# Designing a minibinder for a pentacotripeptide-repeat region

How can a small protein cover a long, mostly helical surface where greasy and polar groups lie side by side? This site mixes leucines, valines and aromatic rings with asparagines, lysines and arginines, so a binder must bury hydrophobic surface while leaving polar groups a partner or access to water.

The target is the pentacotripeptide-repeat region of a PRORP domain-containing protein from fabids: MVEASEMVSQFNRFKETGIKLDEACYNIVMNALCKLGEMDGAVALLIEMKGRRTIPDIVSYTTLIHGYCLEGKLNDALSLFHEMKMNGRKPDVVTYNVLVGGFSRNGVVQYNHLRLMYRG

The starting binder has 90 residues and meets the target with helices 1 and 3: SEEEEEEEEEEEEEEDKAILRKMLEAIRALILLVADEDPEAASELLEEIEAIEEALANGDIETALDFFMDFFRNFMAFLNKVKAQEEEEQ

Backbone model:
């Protein structure tokens, strides 16, 4: 199996050659960066896609939303969710499943933490 | 000192309230972004948030936490309903 760091390395090499990269390539590397915890780099790829006239698709947004949810950065995830809708990309079942999981986990963690502080 | 311990406890309470408020802010933002899917349910959830925020403003953390768990269950049911509606369209 190919490790996420190796995928990022190969992608950067291909970028240096000037080869045109499609949405699928960007989305794979975005996901790899999210798994590495490098959300700033992953979001930079979204910006780069727009600059190269490679239109971000539902997978582009959902991948980054999921990454932010995993880091507990729910407001950042919602900024992307809003941007997704504003750009005409209708959230699908995968998008909502990511939000359900993100809000469920983070809400339970916050409640349990606060409840322990106040009940004992 | 005893005064220093009391000040630390007050700061921790304010931080804990801020954590809950930031979570409610995120939940409110999501509710507003998808309110068109079920406007009546969204409106009811927003009223529940106001009740939690009022309890926090009164310093009643335990009431706020009790309200939050009931609210959170209702919010997750709402979000799962929106998800289920999208599944039917897929």
């Amino acid at each position: 199996m190919v490790e996420a760091s190796e995928m990022v390395s190969q992608f950067n090499r291909f970028k240096e050659t000037g080869i045109k990269l499609d949405e699928a390539c960007y989305n794979i590397v975005m996901n790899a960066l999210c798994k590495l915890g490098e959300m700033d780099g992953a979001v930079a790829l979204l910006i780069e896609m727009k600059g190269r006239r490679t239109i971000p698709d539902i997978v582009s947004y959902t991948t980054l939303i999921h990454g932010y949810c995993l880091e507990g950065k729910l407001n950042d995830a919602l900024s992307l969710f809003h941007e997704m809708k504003m750009n005409g990309r209708k959230p699908d079942v995968v998008t909502y499943n990511v939000l359900v999981g993100g809000f469920s986990r983070n809400g339970v963690v916050q409640y349990n933490h606060l409840r322990l502080m106040y009940r004992g | 000192s005893e005064e220093e311990e009391e000040e630390e406890e007050e700061e921790e309470e304010e931080e804990d309230k801020a954590i809950l408020r930031k979570m409610l802010e995120a939940i409110r933002a999501l509710i507003l972004l998808v309110a068109d899917e079920d406007p009546e349910a969204a409106s009811e959830l927003l009223e529940e948030i106001e009740a939690i925020e009022e309890a926090l403003a009164n310093g009643d953390i335990e009431t706020a936490l009790d309200f939050f768990m009931d609210f959170f269950r209702n919010f997750m049911a709402f979000l799962n309903k929106v998800k289920a509606q999208e599944e039917e369209e897929q």

All structures and outcomes here are computed, and none is measured. Every replacement is made in the binder, and each design is built on and compared with the best so far, called the current lead.

## 1. Positions 83 and 87

What happens with alanine in place of both Lys83 and Glu87, on helix 3?

Prediction: The design outperforms the starting binder in silico and becomes the current lead. Lys83 lies against target Val93, Tyr96 and Asn97 and hydrogen-bonds to Asn97, whereas Ala83 touches only Tyr96. Position 87 keeps its contact with Val93. The contacts do not explain the gain, though alanine favors helices and may spare charged groups from partial burial.

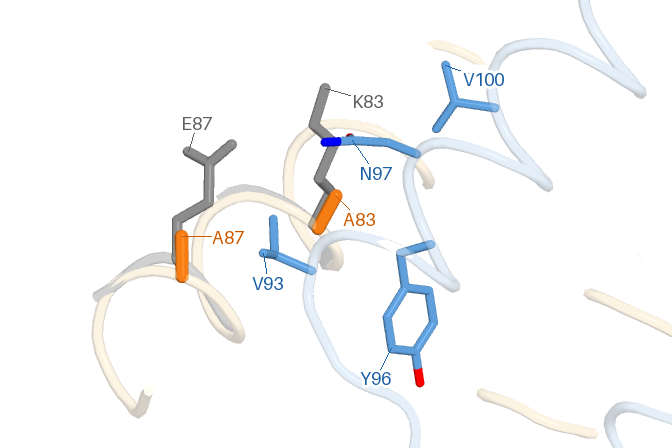
Alanine in place of Lys83 and Glu87 near target Val93, Tyr96 and Asn97, with old side chains gray, new ones orange and target residues blue. Dashes in these pictures mark polar contacts in a single prediction; the text counts only contacts that most of the models share.

## 2. Positions 29 and 66

How does the binder fare with proline in place of Ala29 and asparagine in place of Asp66?

Prediction: It ranks far lower, with no reliable pose, and the current lead stays. Ala29 only grazes target Leu78, but proline could distort helix 1. On helix 3, neutral asparagine cannot keep Asp66's salt bridge to target Arg115. Either change could be responsible.

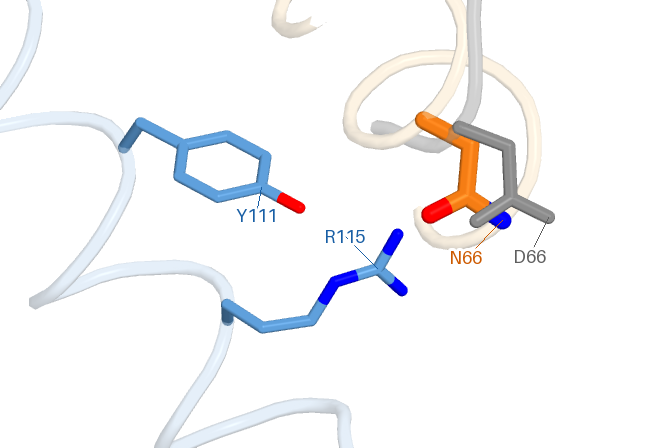
Asparagine in place of Asp66, overlaid on the earlier pose near target Tyr111 and Arg115.

## 3. Position 86

What does tryptophan in place of Glu86 do?

Prediction: This is a much poorer predicted binder, and it is dropped. Glu86 rests against target Tyr96 near the end of helix 3, while the variant has no dependable placement. A bulky, rigid ring may fit badly where a flexible acid can reach water.

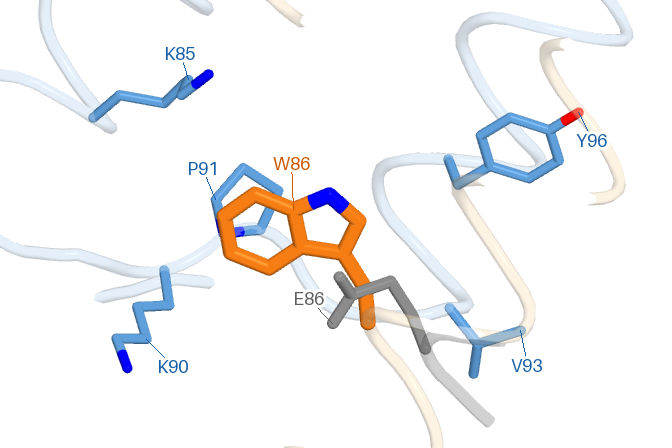
Tryptophan in place of Glu86 near target Lys90, Val93 and Tyr96.

## 4. Position 23

What follows from glutamine in place of Met23, on helix 1?

Prediction: The design underperforms by a wide margin in silico and is set aside. Met23 contacts target Leu74, Asn106, Gly107 and Gln110. Glutamine keeps Gln110 and hydrogen-bonds to the backbone of Asn106 but loses the other two, and binder Ile19 loses Gln110. One hydrogen bond apparently cannot repay the loss of methionine's nonpolar packing.

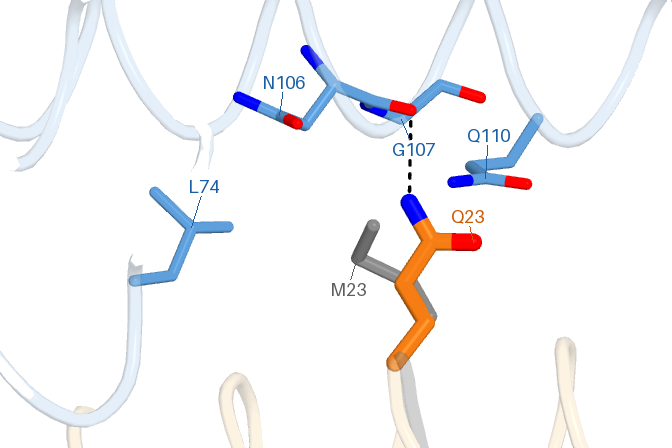
Glutamine in place of Met23 near target Leu74, Asn106, Gly107 and Gln110.

## 5. Positions 26 and 79

What comes of threonine in place of Ala26 together with tyrosine in place of Leu79?

Prediction: The pair ranks much lower and is not kept. In the current lead, Ala26 on helix 1 meets target Phe103, and Leu79 on helix 3 meets target Val100. The variant's pose is too uncertain to read. Both replacements add bulk and a hydroxyl, and this design alone cannot separate their effects.

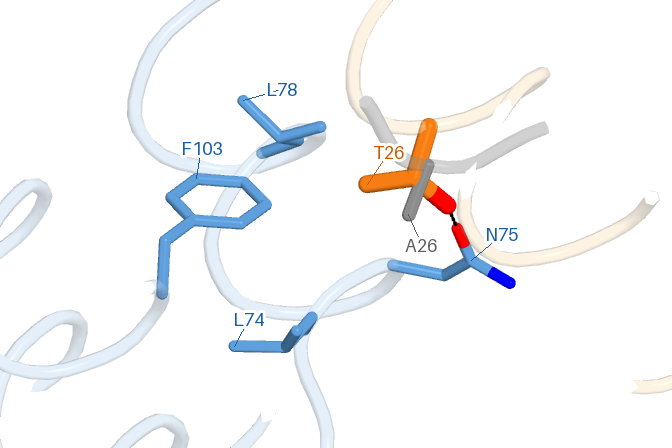
Threonine in place of Ala26 near target Leu74, Asn75, Leu78 and Phe103.

## 6. Position 16

How does isoleucine in place of Asp16, on helix 1, compare?

Prediction: It gives a better predicted binder, which becomes the current lead. Both residues contact target Leu114, Met117 and Tyr118, a hydrophobic patch that probably suits a hydrocarbon better than a charge. Nearby, binder Glu12 gains a salt bridge to target Arg119, and binder Glu15 and Leu20 pick up Met117 and Leu114, respectively. Binder Ile19 and Met23 shed some contacts.

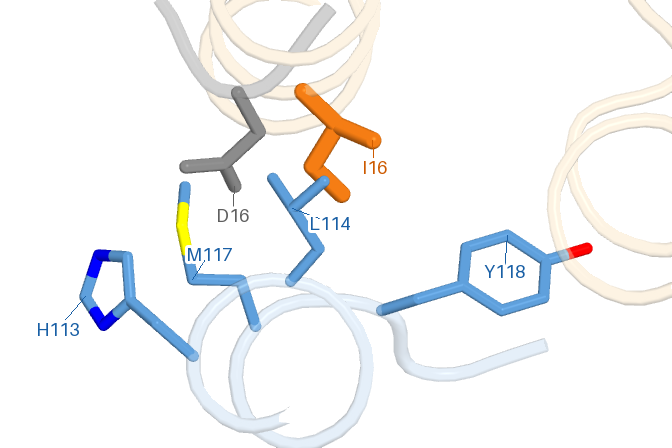
Isoleucine in place of Asp16 near target Leu114, Met117 and Tyr118.

## 7. Positions 33 and 90

What is the effect of lysine in place of Leu33 and isoleucine in place of Gln90?

Prediction: The design falls far below the current lead in silico, lacks a credible pose and is discarded. Leu33, on helix 1, sits against target Phe81 and His82, with a backbone hydrogen bond to Lys85. The terminal Gln90 touches target Asp92 and Val93. A positive charge beside Phe81 and Lys85 is a plausible cost, but isoleucine may contribute too.

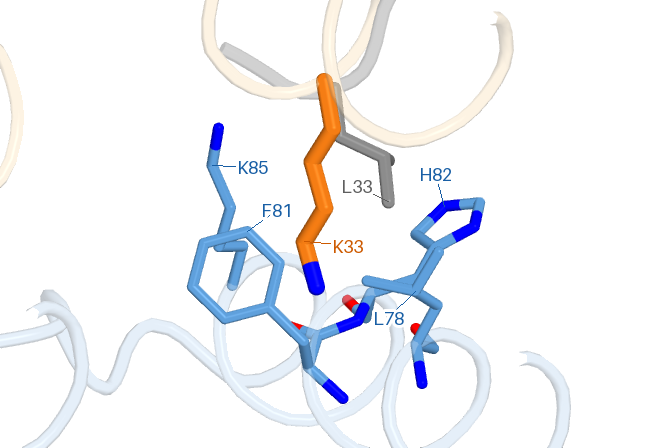
Lysine in place of Leu33, overlaid on the earlier pose near target Phe81, His82 and Lys85.

## 8. Positions 16 and 69

What happens with tyrosine in place of Ile16 and alanine in place of Met69?

Prediction: This design ranks lower, so Ile16 and Met69 stay. Tyr16 keeps target Leu114 and Met117 but loses Tyr118, and binder Glu12 loses its salt bridge. Ala69, on helix 3, still touches target Tyr111, with less surface to offer. Poorer packing at either position could account for the drop.

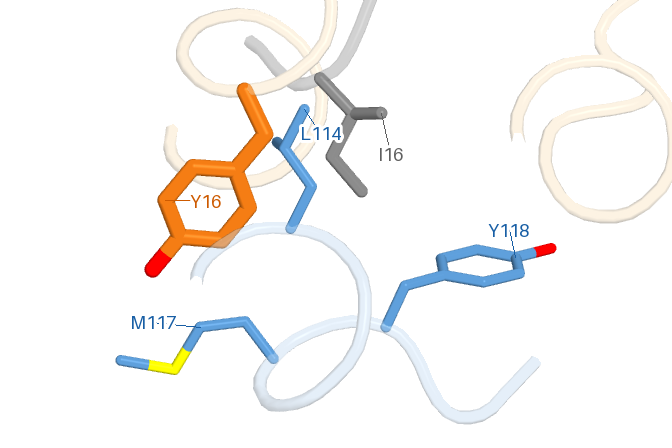
Tyrosine in place of Ile16 near target Leu114, Met117 and Tyr118.

## 9. Position 15

What does aspartate in place of Glu15, on helix 1, change?

Prediction: The design ranks about level with the current lead, which is retained. The shorter acid hardly reaches target Met117, against which Glu15 rests, suggesting that this contact matters little.

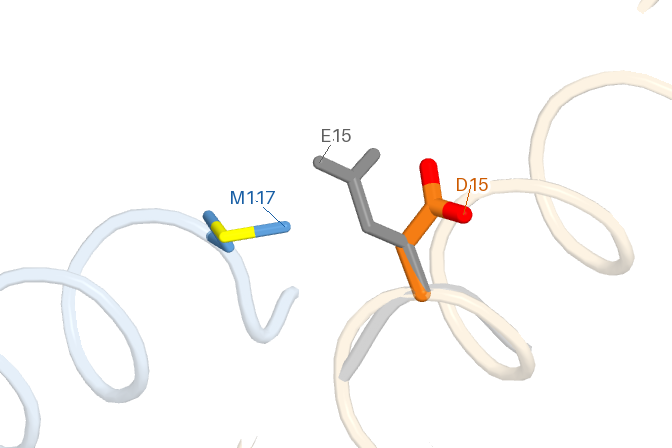
Aspartate in place of Glu15 near target Met117.

## 10. Positions 30 and 65

How do tyrosine in place of Leu30 and tryptophan in place of Leu65 fare?

Prediction: They make a far poorer predicted binder with no trustworthy pose, and neither is kept. Leu30, on helix 1, nestles among target Leu78, Phe81 and Phe103. Leu65, on helix 3, meets target Tyr111, Leu114, Arg115 and Tyr118. Both leucines have close neighbors, so larger rings may crowd one or both sites.

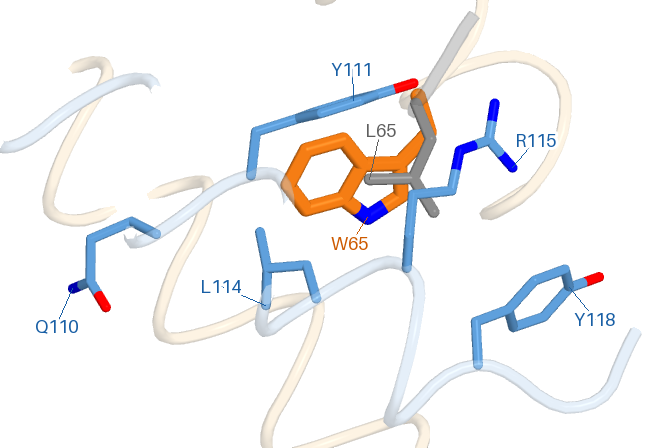
Tryptophan in place of Leu65, overlaid on the earlier pose near target Tyr111, Leu114, Arg115 and Tyr118.

## 11. Positions 22 and 68

What results from leucine in place of Lys22 and methionine in place of Phe68?

Prediction: The design underperforms in silico, leaving the current lead unchanged. Lys22, on helix 1, just brushes target Asn75, and leucine finds no consistent partner. On helix 3, Met68 keeps Phe68's contact with target Tyr111, to which binder Leu65 gains a backbone hydrogen bond. Losing ring-to-ring packing may hurt, though that replacement is not tested alone.

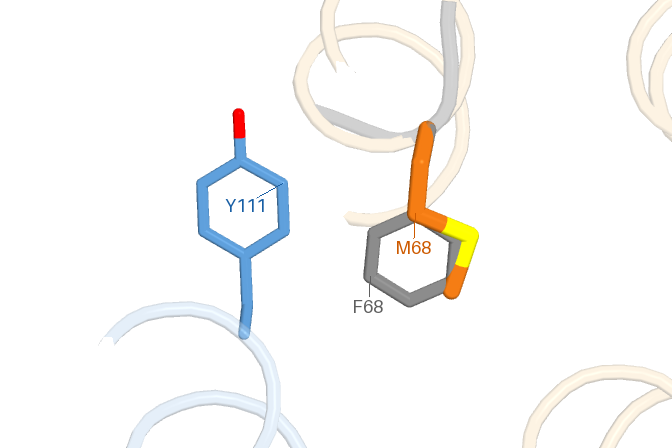
Methionine in place of Phe68 near target Tyr111.

## 12. Positions 26 and 62

What about threonine in place of Ala26 with lysine in place of Glu62?

Prediction: This pair ranks higher and becomes the current lead. Ala26 only skims the target, whereas Thr26 fits against target Leu74, Asn75 and Phe103 and hydrogen-bonds to Asn75. Its methyl and hydroxyl seem suited to this mixed surface. On helix 3, Lys62 keeps target Tyr118 but gives up Glu62's salt bridge to Arg115. Binder Leu65 gains a backbone hydrogen bond to target Tyr111, and binder Glu86 a salt bridge to target Lys90.

Neither replacement can take sole credit. Since threonine is tolerated here, Tyr79 becomes the likelier problem in design 5.

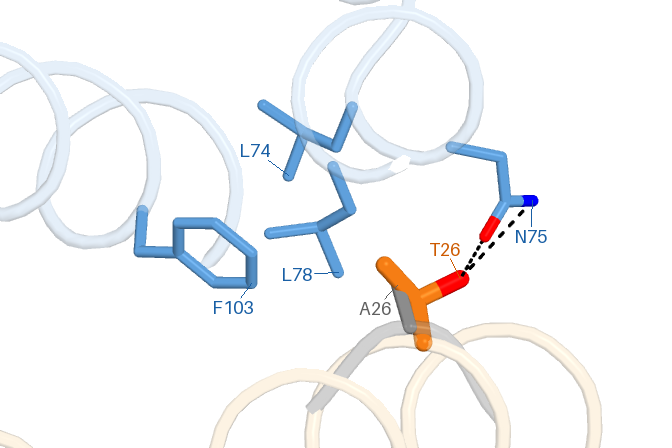
Threonine in place of Ala26 near target Leu74, Asn75, Leu78 and Phe103.

## 13. Position 65

How does the binder respond to serine in place of Leu65?

Prediction: It ranks far lower, and leucine stays. Of Leu65's contacts with target Tyr111, Leu114, Arg115 and Tyr118, serine retains only a faint touch on Tyr118. The salt bridges from binder Glu12 and Asp66 also disappear. A small polar residue probably leaves a gap that loosens this end of the interface.

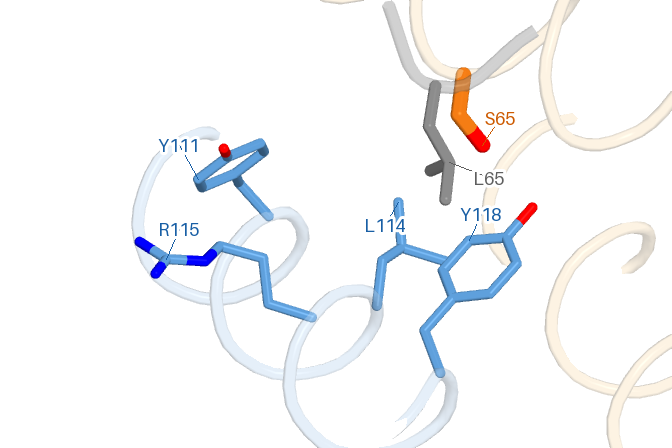
Serine in place of Leu65 near target Tyr111, Leu114, Arg115 and Tyr118.

## 14. Position 89

What happens with glutamine in place of Glu89, at the end of helix 3?

Prediction: The design performs about equally in silico and is not adopted. A salt bridge to target Lys90 dwindles to a marginal contact. Charge pairs at an interface's edge compete with water, which may explain why little changes.

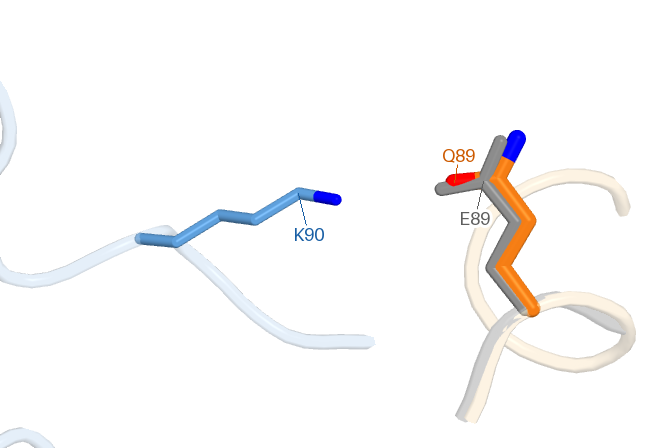
Glutamine in place of Glu89 near target Lys90.

## 15. Position 87

What does glutamine in place of Ala87 do?

Prediction: It yields a comparable predicted binder, and alanine remains. Both side chains touch target Val93, so the position seems tolerant. Binder Glu12 loses its salt bridge to target Arg119 without evident cost.

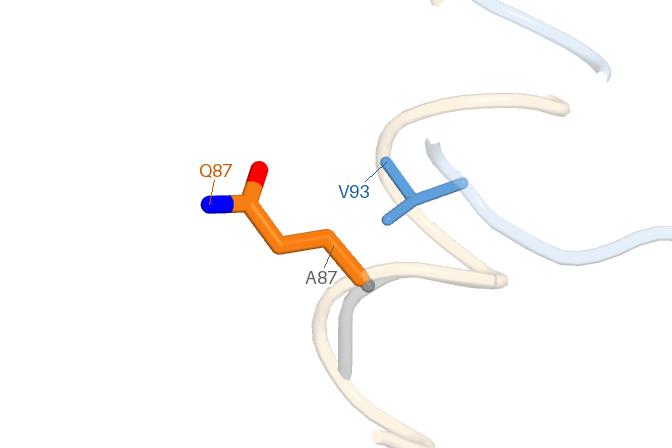
Glutamine in place of Ala87 near target Val93.

## 16. Positions 30 and 76

What follows from tryptophan in place of Leu30 and phenylalanine in place of Met76?

Prediction: The design badly underperforms in silico, with no convincing pose, and is dropped. Leu30 and Met76 both contact target Phe103, with Met76 also reaching Val100 and Ser104 from helix 3. As in design 10, added aromatic bulk may not fit, although neither design isolates position 30.

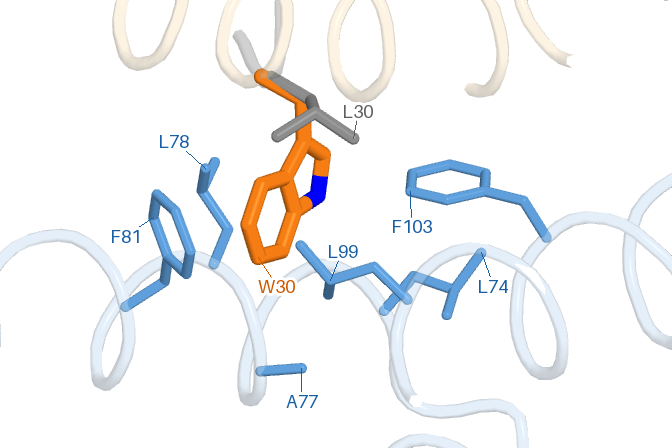
Tryptophan in place of Leu30 near target Leu78, Phe81 and Phe103.

## 17. Positions 27 and 65

How do glutamate in place of Ile27 and threonine in place of Leu65 compare?

Prediction: The design ranks lower and is not kept. Glu27, on helix 1, still meets target Phe103 but brings a charge to its nonpolar ring. Thr65 holds none of leucine's contacts. Binder Leu20 loses target Leu114, Thr26 its hydrogen bond and Asp66 its salt bridge, while Ile19 gains target Gln110 and His113. The contacts do not explain why the drop is smaller than with serine alone.

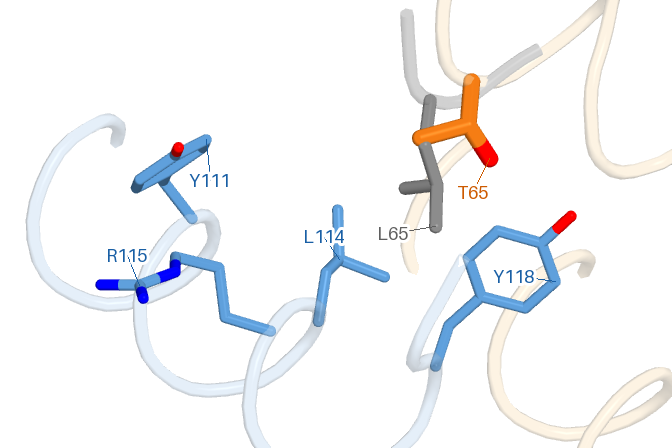
Threonine in place of Leu65 near target Tyr111, Leu114, Arg115 and Tyr118.

## What does this target want from a binder?

Design 12 is the overall best, a far better predicted binder than the start, with a confidently modelled interface. It carries Ile16, Thr26, Lys62, Ala83 and Ala87.

Its sequence is: SEEEEEEEEEEEEEEIKAILRKMLETIRALILLVADEDPEAASELLEEIEAIEEALANGDIKTALDFFMDFFRNFMAFLNKVAAQEAEEQ

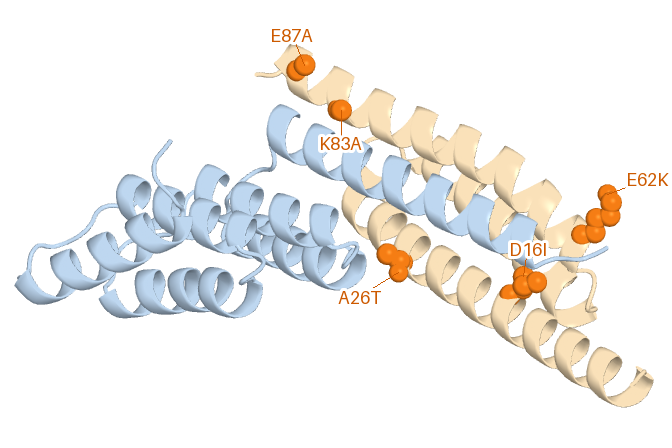
The final complex, with the target pale blue, the binder pale orange and side chains that differ from the start as orange spheres.

The predictions favor closely fitted nonpolar side chains along both binder helices. Single replacements give the clearest support to Ile16 and Leu65 on the target patch around Leu114 and Tyr118, and to Met23 near target Gln110. Paired replacements suggest keeping binder Ile27, Leu30, Leu33, Met76 and Leu79 against the target's Phe81, Val100 and Phe103, and binder Phe68 and Met69 against its Tyr111.

Small residues appear to suit binder positions 26 and 83, with threonine able to hydrogen-bond to target Asn75 and alanine resting on target Tyr96. Binder positions 15, 87 and 89 tolerate the modest changes tried.

The predictions disfavor polar residues at binder positions 23 and 65, a negative charge at 16 and tryptophan at 86. Less certainly, they argue against proline within helix 1 and large rings where leucine or methionine already fits.